Target, a DUF424 domain-containing protein from a Thermoprotei archaeon: MPSQPSNAGKDPQTKAKSEKLFFVKVHSHGADVVVAVCDRELLGKNFTEGDFVLEIREEFYGGKLATFDEVYELMRTATIVNVIGEKIVGELVRRKIIEEEALIHICGIPHVQIITV

Starting design, a 74-residue minibinder: MKDYTPEEIAEIAYQKAKRFKMDPPGPKVESEEEERRLREEARRKGRVAKRVGDRIFFVRPYPDGIVIPYPYPR

Backbone model:
Amino acid sequence: MPSQPSNAGKDPQTKAKSEKLFFVKVHSHGADVVVAVCDRELLGKNFTEGDFVLEIREEFYGGKLATFDEVYELMRTATIVNVIGEKIVGELVRRKIIEEEALIHICGIPHVQIITV
Amino acid sequence: MKDYTPEEIAEIAYQKAKRFKMDPPGPKVESEEEERRLREEARRKGRVAKRVGDRIFFVRPYPDGIVIPYPYPR
């Protein structure tokens, strides 16, 4: 069946690969605003490496799905940032938004917490 | 502005992490010698070590009060 050329950018394969989304959830108490972010595929998983346990709890990270730009806008307003995942952390490091010295790795998964005092 | 010691900054950061039920980043410390070694390493790197139960929570004070946990040095 011949198709119209009007939607060349709407190929389902291209759409599936064209946008990375991350889970982001905002928590507040007093003057503190926490922005909790994780890679989409990590939500609800647990990882253990030696004595370290990394729990990617839905209660803490399981908010809305957001693009990187949306996540970054929220992070700029936060007093506390908690980010987990190779994809989100990798992008933040690549853009020099966070320093590599701030990371820890558990099962190869980077995690960073930034807390304003 | 606030004029906190490094130890006070670590305690405030720990209490905030606890309030939001964030897991404190850090290894288990199973001996007094290991804790002493980790605290000396943190001090040399300009970090503050805060013990939380059997784990060490490391923070880095910034001039504007932002604290960043750092990877454990080897």
């Amino acid at each position: 069946m011949p198709s119209q050329p009007s939607n060349a950018g709407k190929d389902p394969q291209t759409k599936a690969k064209s946008e990375k989304l991350f889970f982001v959830k905002v928590h507040s108490h007093g003057a503190d605003v926490v922005v909790a972010v994780c890679d989409r595929e990590l939500l609800g998983k647990n990882f253990t490496e030696g004595d370290f346990v990394l729990e990617i709890r839905e209660e803490f990270y399981g908010g809305k799905l957001a693009t990187f730009d949306e996540v970054y806008e929220l992070m700029r307003t936060a007093t506390i940032v908690n980010v987990i995942g190779e994809k989100i952390v990798g992008e933040l490091v690549r853009r020099k938004i966070i320093e590599e010295e701030a990371l820890i790795h558990i099962c190869g998964i980077p995690h960073v917490q930034i807390i304003t005092v | 502005m606030k004029d906190y010691t490094p130890e006070e900054i670590a305690e405030i950061a720990y209490q905030k992490a606890k309030r939001f039920k964030m897991d404190p980043p850090g290894p288990k410390v199973e001996s007094e010698e290991e804790e002493r070694r980790l605290r000396e390493e943190a001090r040399r790197k300009g970090r503050v070590a805060k013990r939380v139960g059997d784990r060490i929570f490391f923070v880095r004070p910034y001039p504007d009060g932002i604290v960043i946990p750092y990877p454990y040095p080897r």

The site centred on the target's last strand, Val112 to Thr116, and its terminal Val117. Nearby lay a patch formed by His27, His29, Asp32, Val34 and Ile80, a stretch from Asp51 to Phe60, and another from Glu99 to Ile104. The binder faced these with its first helix, its loops and its second and third strands. All structures and changes in binding described here were computed, not measured.

## Mutant 1: positions 4 and 26

There was reason to expect that p.Tyr4Phe with p.Gly26Met made binding much weaker. Both sat in binder loops, Tyr4 against target Val117 and Gly26 just grazing target Phe52. The mutant could not be placed reliably on the target. Either the missing hydroxyl or the bulk added at a flexible glycine could have been responsible.

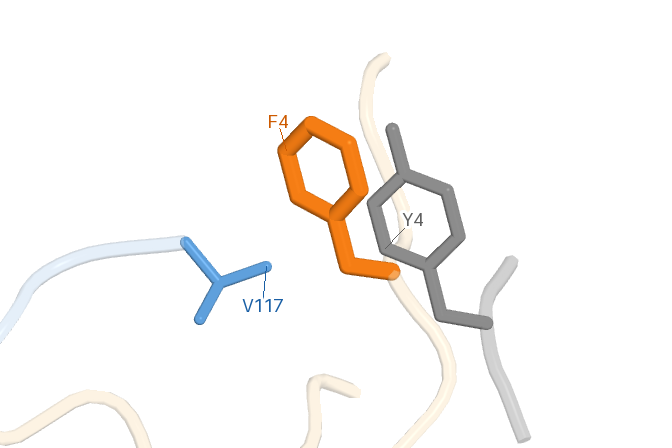
Replacement p.Tyr4Phe near target Val117, overlaid on the earlier pose, with the old side chain gray, the new one orange and target residues blue. Each close-up shows one of several predicted models, with close polar atoms joined by dashes; only those that persist from model to model count as bonds in the text.

## Mutant 2: position 9

The predicted effect of p.Ile9Tyr on affinity was strongly detrimental. Ile9, in the binder's first helix, had only brushed target Val117. With tyrosine, no dependable binding arrangement emerged, perhaps because the larger ring did not fit.

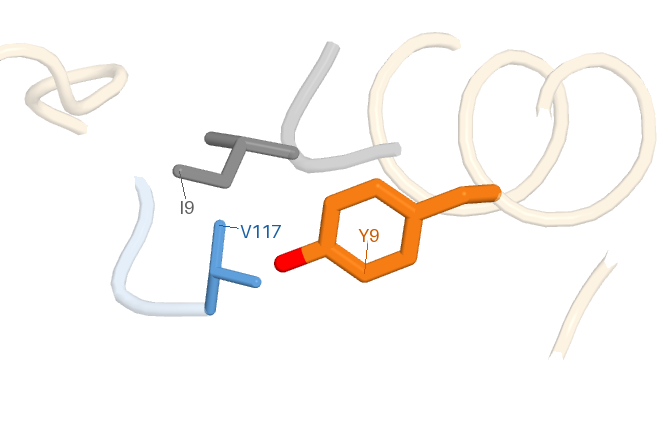
Replacement p.Ile9Tyr near target Val117, overlaid on the earlier pose.

## Mutant 3: position 17

The modelled interaction between the target and the p.Ala17Met mutant benefited greatly. Ala17, in the first helix, had scarcely reached target Ile115, whereas methionine rested against it. Its long, flexible, nonpolar side chain probably filled spare room there. Binder Pro69 also met Ile115 as Lys16 withdrew from it, and binder Tyr62 gained a hydrogen bond to target Glu99. This mutant became the working design.

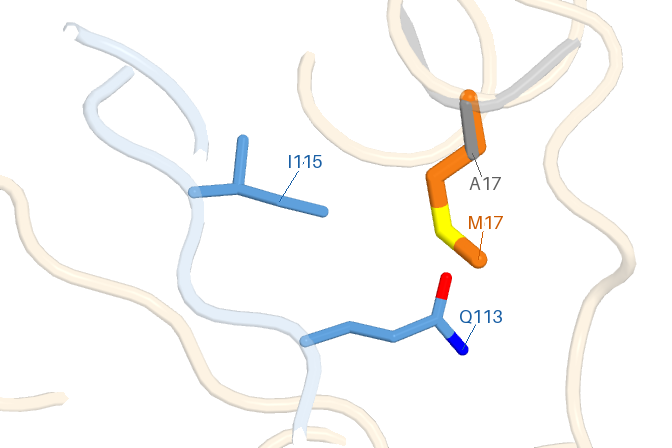
Replacement p.Ala17Met with target Gln113 and Ile115.

## Mutant 4: position 65

Predicted binding after p.Gly65Ile was far worse than that of the working design. Gly65, in a binder loop, had formed a backbone hydrogen bond with target Val117, and the mutant's placement was uncertain. Glycine tolerates backbone angles that branched isoleucine resists, so the loop may have lost its shape.

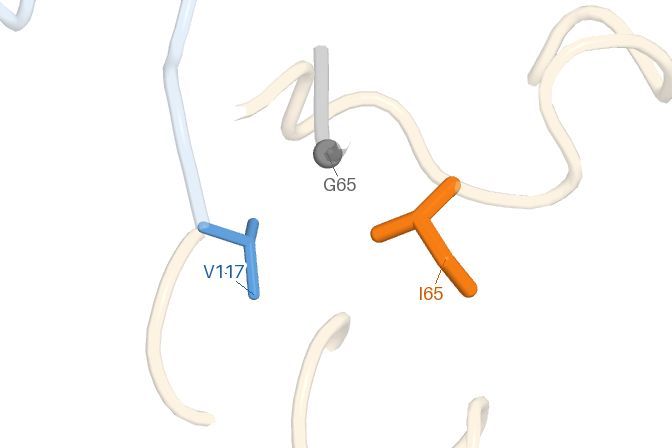
Replacement p.Gly65Ile near target Val117, overlaid on the earlier pose.

## Mutant 5: position 23

There was reason to expect that p.Asp23Asn made binding weaker. Asp23, in a binder loop, had hydrogen-bonded through its backbone to target Gln113 while lying near the like charge of Glu55. Asparagine removed that charge but held no stable target contact, and the bond from binder Tyr62 to target Glu99 vanished. Relieving an apparent repulsion was not enough.

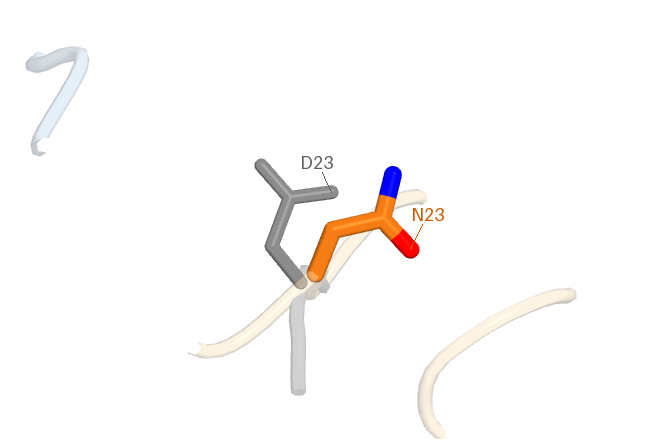
Replacement p.Asp23Asn, with no target residue close enough to be drawn.

## Mutant 6: positions 19 and 72

The computed effect of p.Arg19Ser with p.Tyr72Met was strongly detrimental to affinity. Binder Arg19, in the first helix, had lain against target His29 and hydrogen-bonded to it, but serine hardly reached it. Binder Tyr72, in a loop, had leaned on target Phe52, where methionine found no lasting hold.

The backbone pairing also shifted: binder Ile66 replaced Val67 as the partner of target Ile115, while binder Gly65 and Lys16 lost their bonds to target Val117 and Thr116. This suggested a slipped strand, though neither replacement could be singled out.

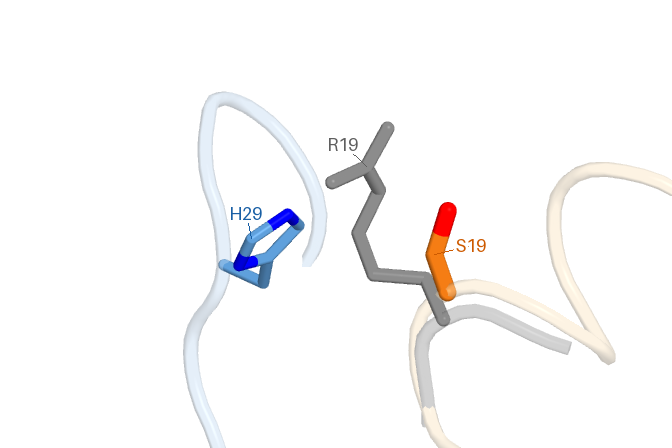
Replacement p.Arg19Ser with target His29.

## Mutant 7: position 67

The predicted interaction between the target and the p.Val67Met mutant suffered. Val67, in the binder's third strand, had paired its backbone with target Ile115 and nestled against Val117. Methionine lost both contacts and met target Ala102 instead, while binder Pro69 left Ile115. Valine's branched shape favors strands and probably helped keep this one aligned.

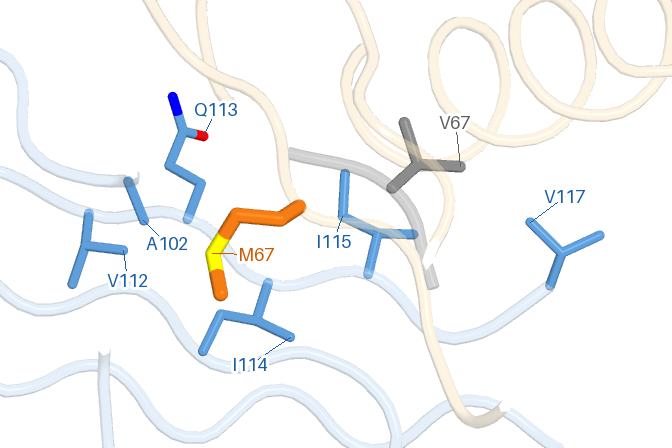
Replacement p.Val67Met with target Ala102, Val112 to Ile115, and Val117.

## Mutant 8: position 23

Modelled binding after p.Asp23Tyr was on par with that of the working design. Tyrosine gave up the backbone bond to target Gln113 and the like charge near Glu55, only skimming His111 and Gln113. Binder Ala13 also lost touch with target Ile115. Since asparagine had shed the same bond and charge, these contacts did not explain the differing outcomes. Asp23 was kept.

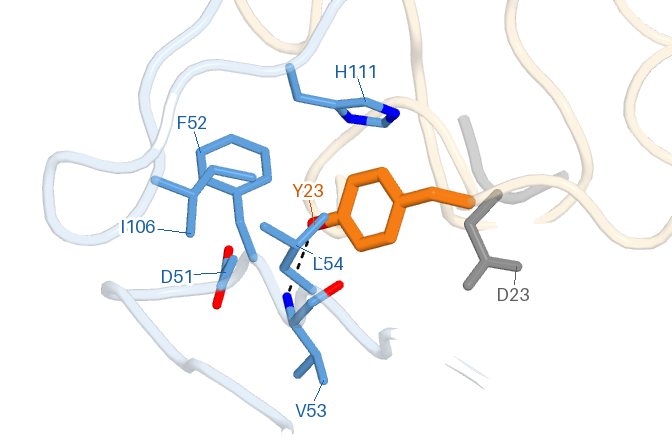
Replacement p.Asp23Tyr with target Asp51 to Leu54, Ile106 and His111.

## Mutant 9: position 16

There was reason to expect that p.Lys16Glu made binding much weaker. Lys16, in the binder's first helix, had lain along target Asp32 and Ile80, forming a salt bridge with Asp32 and a hydrogen bond to the Thr116 backbone. The mutant had no trustworthy docked position. Glutamate could supply neither bond and probably repelled Asp32 as well.

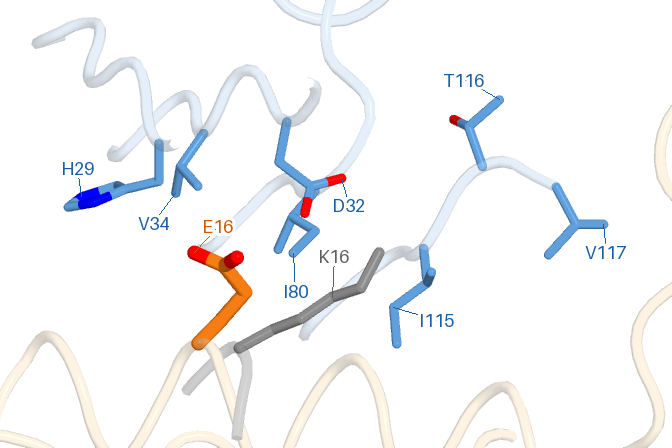
Replacement p.Lys16Glu with target residues including Asp32, Ile80 and Thr116.

## Mutant 10: position 69

The expected effect of p.Pro69Lys on affinity was detrimental. Pro69, in the third strand, had rested on target Gln113 and Ile115, and lysine retained only Gln113. A salt bridge gained between binder Arg60 and target Glu99 did not compensate. The compact, nonpolar ring apparently suited Ile115 better than a mobile, charged chain.

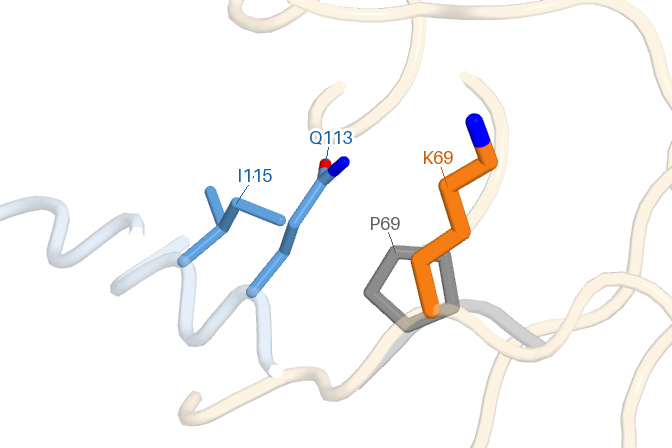
Replacement p.Pro69Lys with target Gln113 and Ile115.

## Mutant 11: positions 16 and 66

With p.Lys16Arg and p.Ile66Trp together, the computed interaction suffered badly. Binder Lys16 had bonded to target Asp32 and Thr116, while Ile66, in the third strand, had lightly touched target Ile114 to Thr116. The modelled complex became unreliable even though arginine preserved the positive charge. Its broader tip, the bulky tryptophan or both may have fitted poorly.

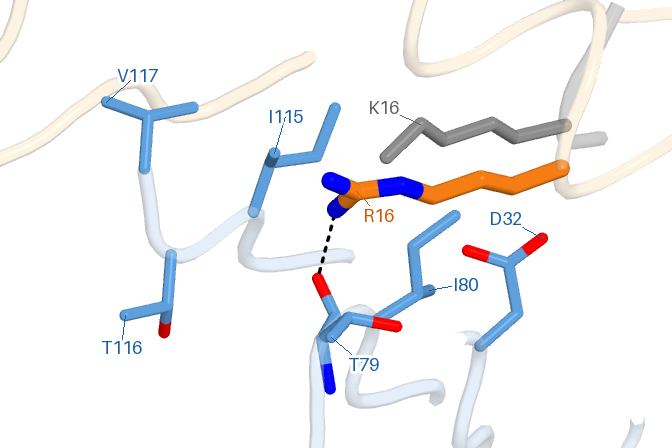
Replacement p.Lys16Arg with target residues including Asp32, Ile80 and Thr116.

## Mutant 12: position 16

Predicted binding after p.Lys16Leu was far worse than that of the working design. Leucine offered a nonpolar surface but no amino group for target Asp32 or the Thr116 backbone, and no convincing complex formed. As a neutral residue fared poorly too, the glutamate result probably reflected the loss of lysine's bonds and not repulsion alone.

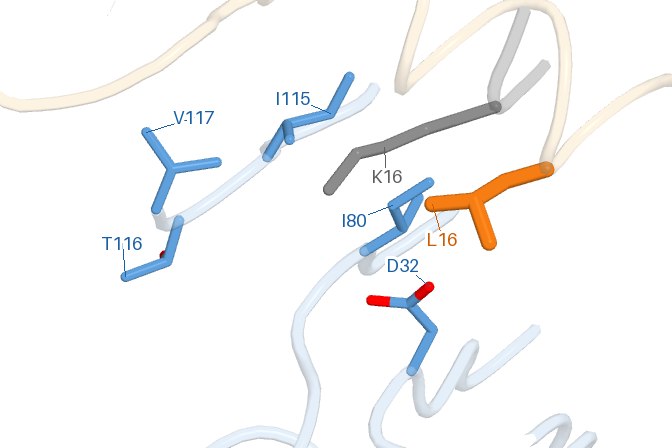
Replacement p.Lys16Leu with target Asp32, Ile80 and Ile115 to Val117.

## Mutant 13: position 68

There was reason to expect that p.Ile68Val made binding weaker. Ile68, in the third strand, had fitted against target Ala102 and Ile114. Valine, one carbon smaller, only grazed these and Gln113, suggesting that reach mattered. Binder Tyr62 also lost its bond to target Glu99, and binder Tyr72 left target Phe52.

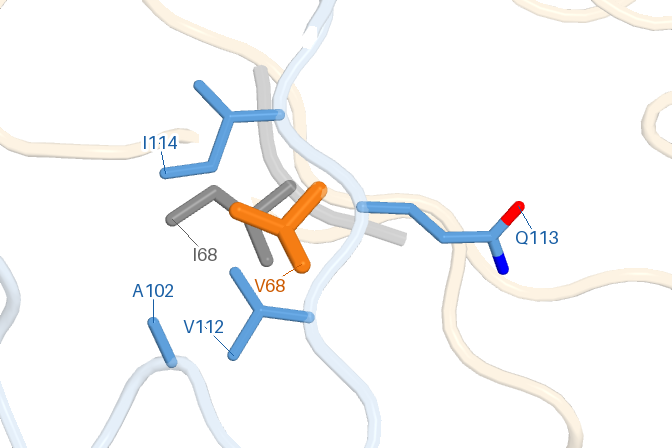
Replacement p.Ile68Val with target Ala102 and Val112 to Ile114.

## Mutant 14: positions 16 and 20

The predicted effect of p.Lys16Tyr with p.Phe20Ser was strongly detrimental to affinity. Binder Phe20, a helical turn beyond Lys16, had covered target His27, Ser28, His29, Asp32, Val34 and Ile80. Serine was too small to cover that patch, tyrosine could not form the salt bridge, and the mutant's position was left in doubt. Other Lys16 replacements had been as damaging alone, so the contribution of Phe20 remained unresolved.

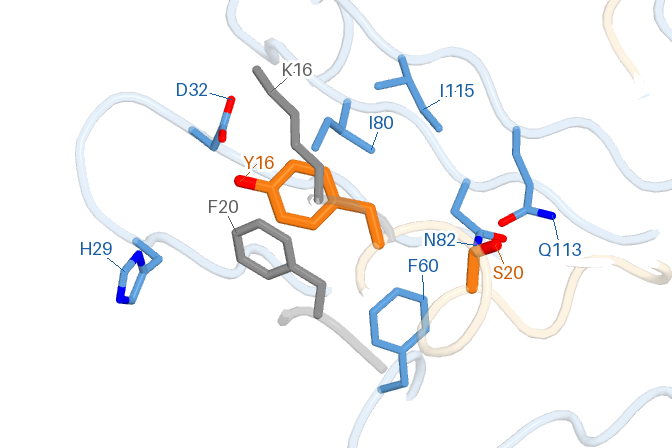
Replacements p.Lys16Tyr and p.Phe20Ser near target His29, Asp32 and Ile80, overlaid on the earlier pose.

## Mutant 15: position 13

The modelled interaction between the target and the p.Ala13Trp mutant suffered severely. Ala13, in the first helix, had already sat against target Ile115, and with tryptophan the binder could not be docked with any certainty. Unlike position 17, where alanine had fallen short, this spot probably had little room to fill.

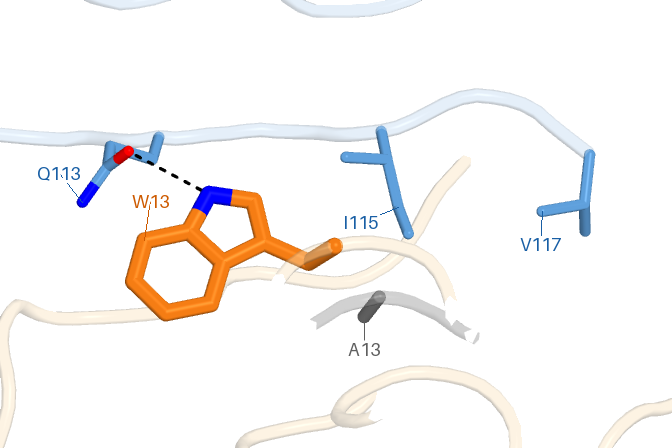
Replacement p.Ala13Trp with target Gln113, Ile115 and Val117.

## Mutant 16: positions 21 and 70

Computed binding after p.Lys21Gly with p.Tyr70Leu was far better than that of the working design. Glycine kept the binder loop's backbone bond to target Arg57, while removing a positive charge from near that arginine. In the third strand, leucine kept tyrosine's contact with target Ala102 but gave up its hydrogen bond to the Glu101 backbone.

Elsewhere, binder Arg60 formed a salt bridge with target Glu99, binder Tyr62 settled against Glu99, and binder Ile68 reached target Val112. The binder may have seated more closely, though neither replacement was tested alone. Both were carried into the new working design.

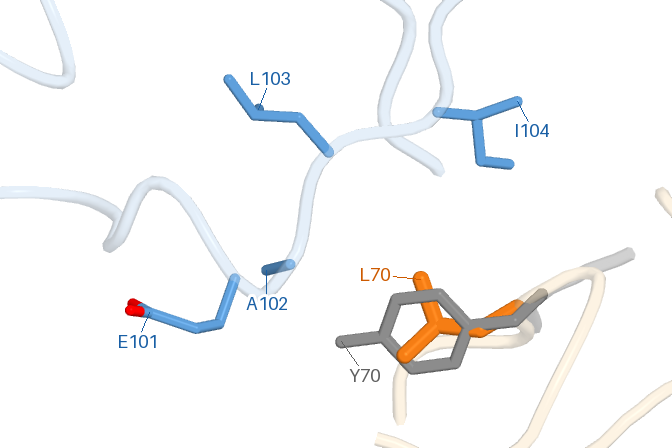
Replacement p.Tyr70Leu with target Glu101 to Ile104.

## Mutant 17: position 68

There was reason to expect that p.Ile68Ser made binding weaker. Binder Ile68 had been lodged against target Ala102, Val112 and Ile114, whereas small, polar serine only brushed Ala102, Gln113 and Ile114. Like valine, it probably left this hydrophobic patch underfilled.

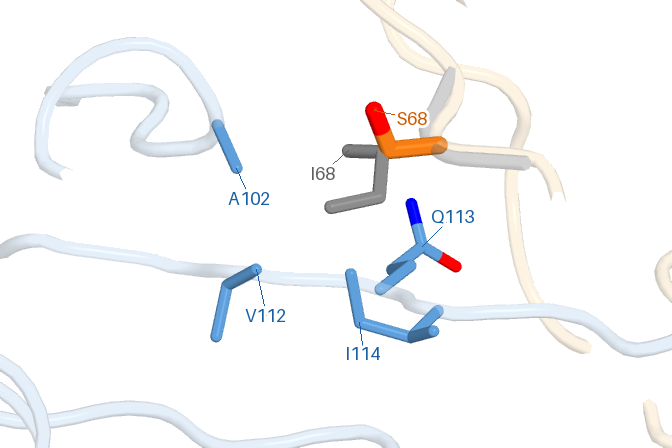
Replacement p.Ile68Ser with target Ala102 and Val112 to Ile114.

## Mutant 18: positions 23 and 68

The expected effect of p.Asp23Asn with p.Ile68Met was strongly detrimental to affinity. This time binder Asn23 kept the backbone bond to target Gln113. Met68 held target Ala102 and Ile114 but lost Val112. These modest changes did not fully explain so large a drop, and since p.Asp23Asn had been unfavorable alone, methionine could not be assigned the blame.

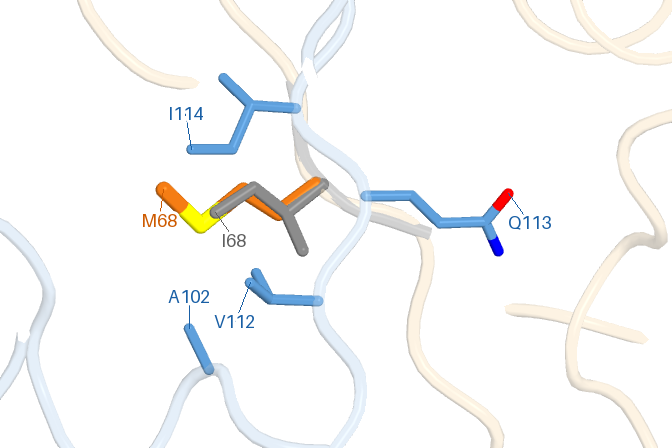
Replacement p.Ile68Met with target Ala102 and Val112 to Ile114.

## The resulting design

Mutant 16, carrying p.Ala17Met, p.Lys21Gly and p.Tyr70Leu, was the best overall. Its interface was modelled with confidence, and it was predicted to bind far better than the starting design.

Final sequence: MKDYTPEEIAEIAYQKMKRFGMDPPGPKVESEEEERRLREEARRKGRVAKRVGDRIFFVRPYPDGIVIPLPYPR

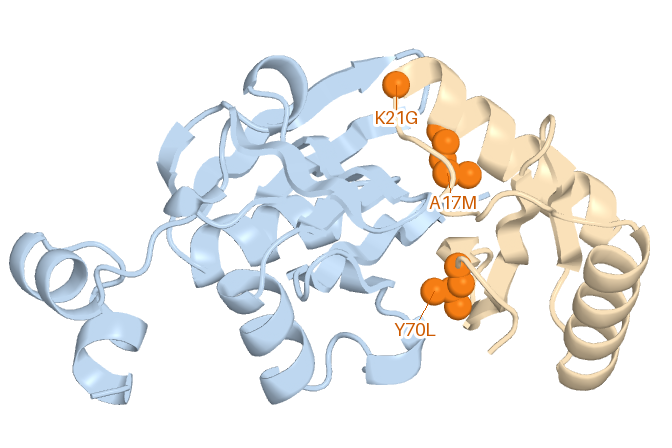
The whole final complex, with the target pale blue, the binder pale orange and the side chains that differ from the start as orange spheres.

## What the target wanted

The predictions favored a binder whose Gly65 and Val67 paired, backbone to backbone, with target Val117 and Ile115. Nonpolar side chains of suitable size surrounded Ile115: small Ala13, long Met17 and compact Pro69. Binder Ile68 suited target Ala102, Val112 and Ile114 better than smaller residues did.

They also favored lysine at binder position 16, bonding to target Asp32 and Thr116. Beside it, aromatic Phe20 and long Arg19 covered the patch around target His29, although neither was tested alone. Gly21 and Leu70 were favored as a pair, accompanied by closer contact of binder Arg60 and Tyr62 with target Glu99.

The changes to avoid, by these predictions, were large aromatic rings at binder positions 9 and 13, bulk at 65, methionine at 67, a shorter side chain at 68, lysine at 69, asparagine at 23, and loss of the lysine at 16.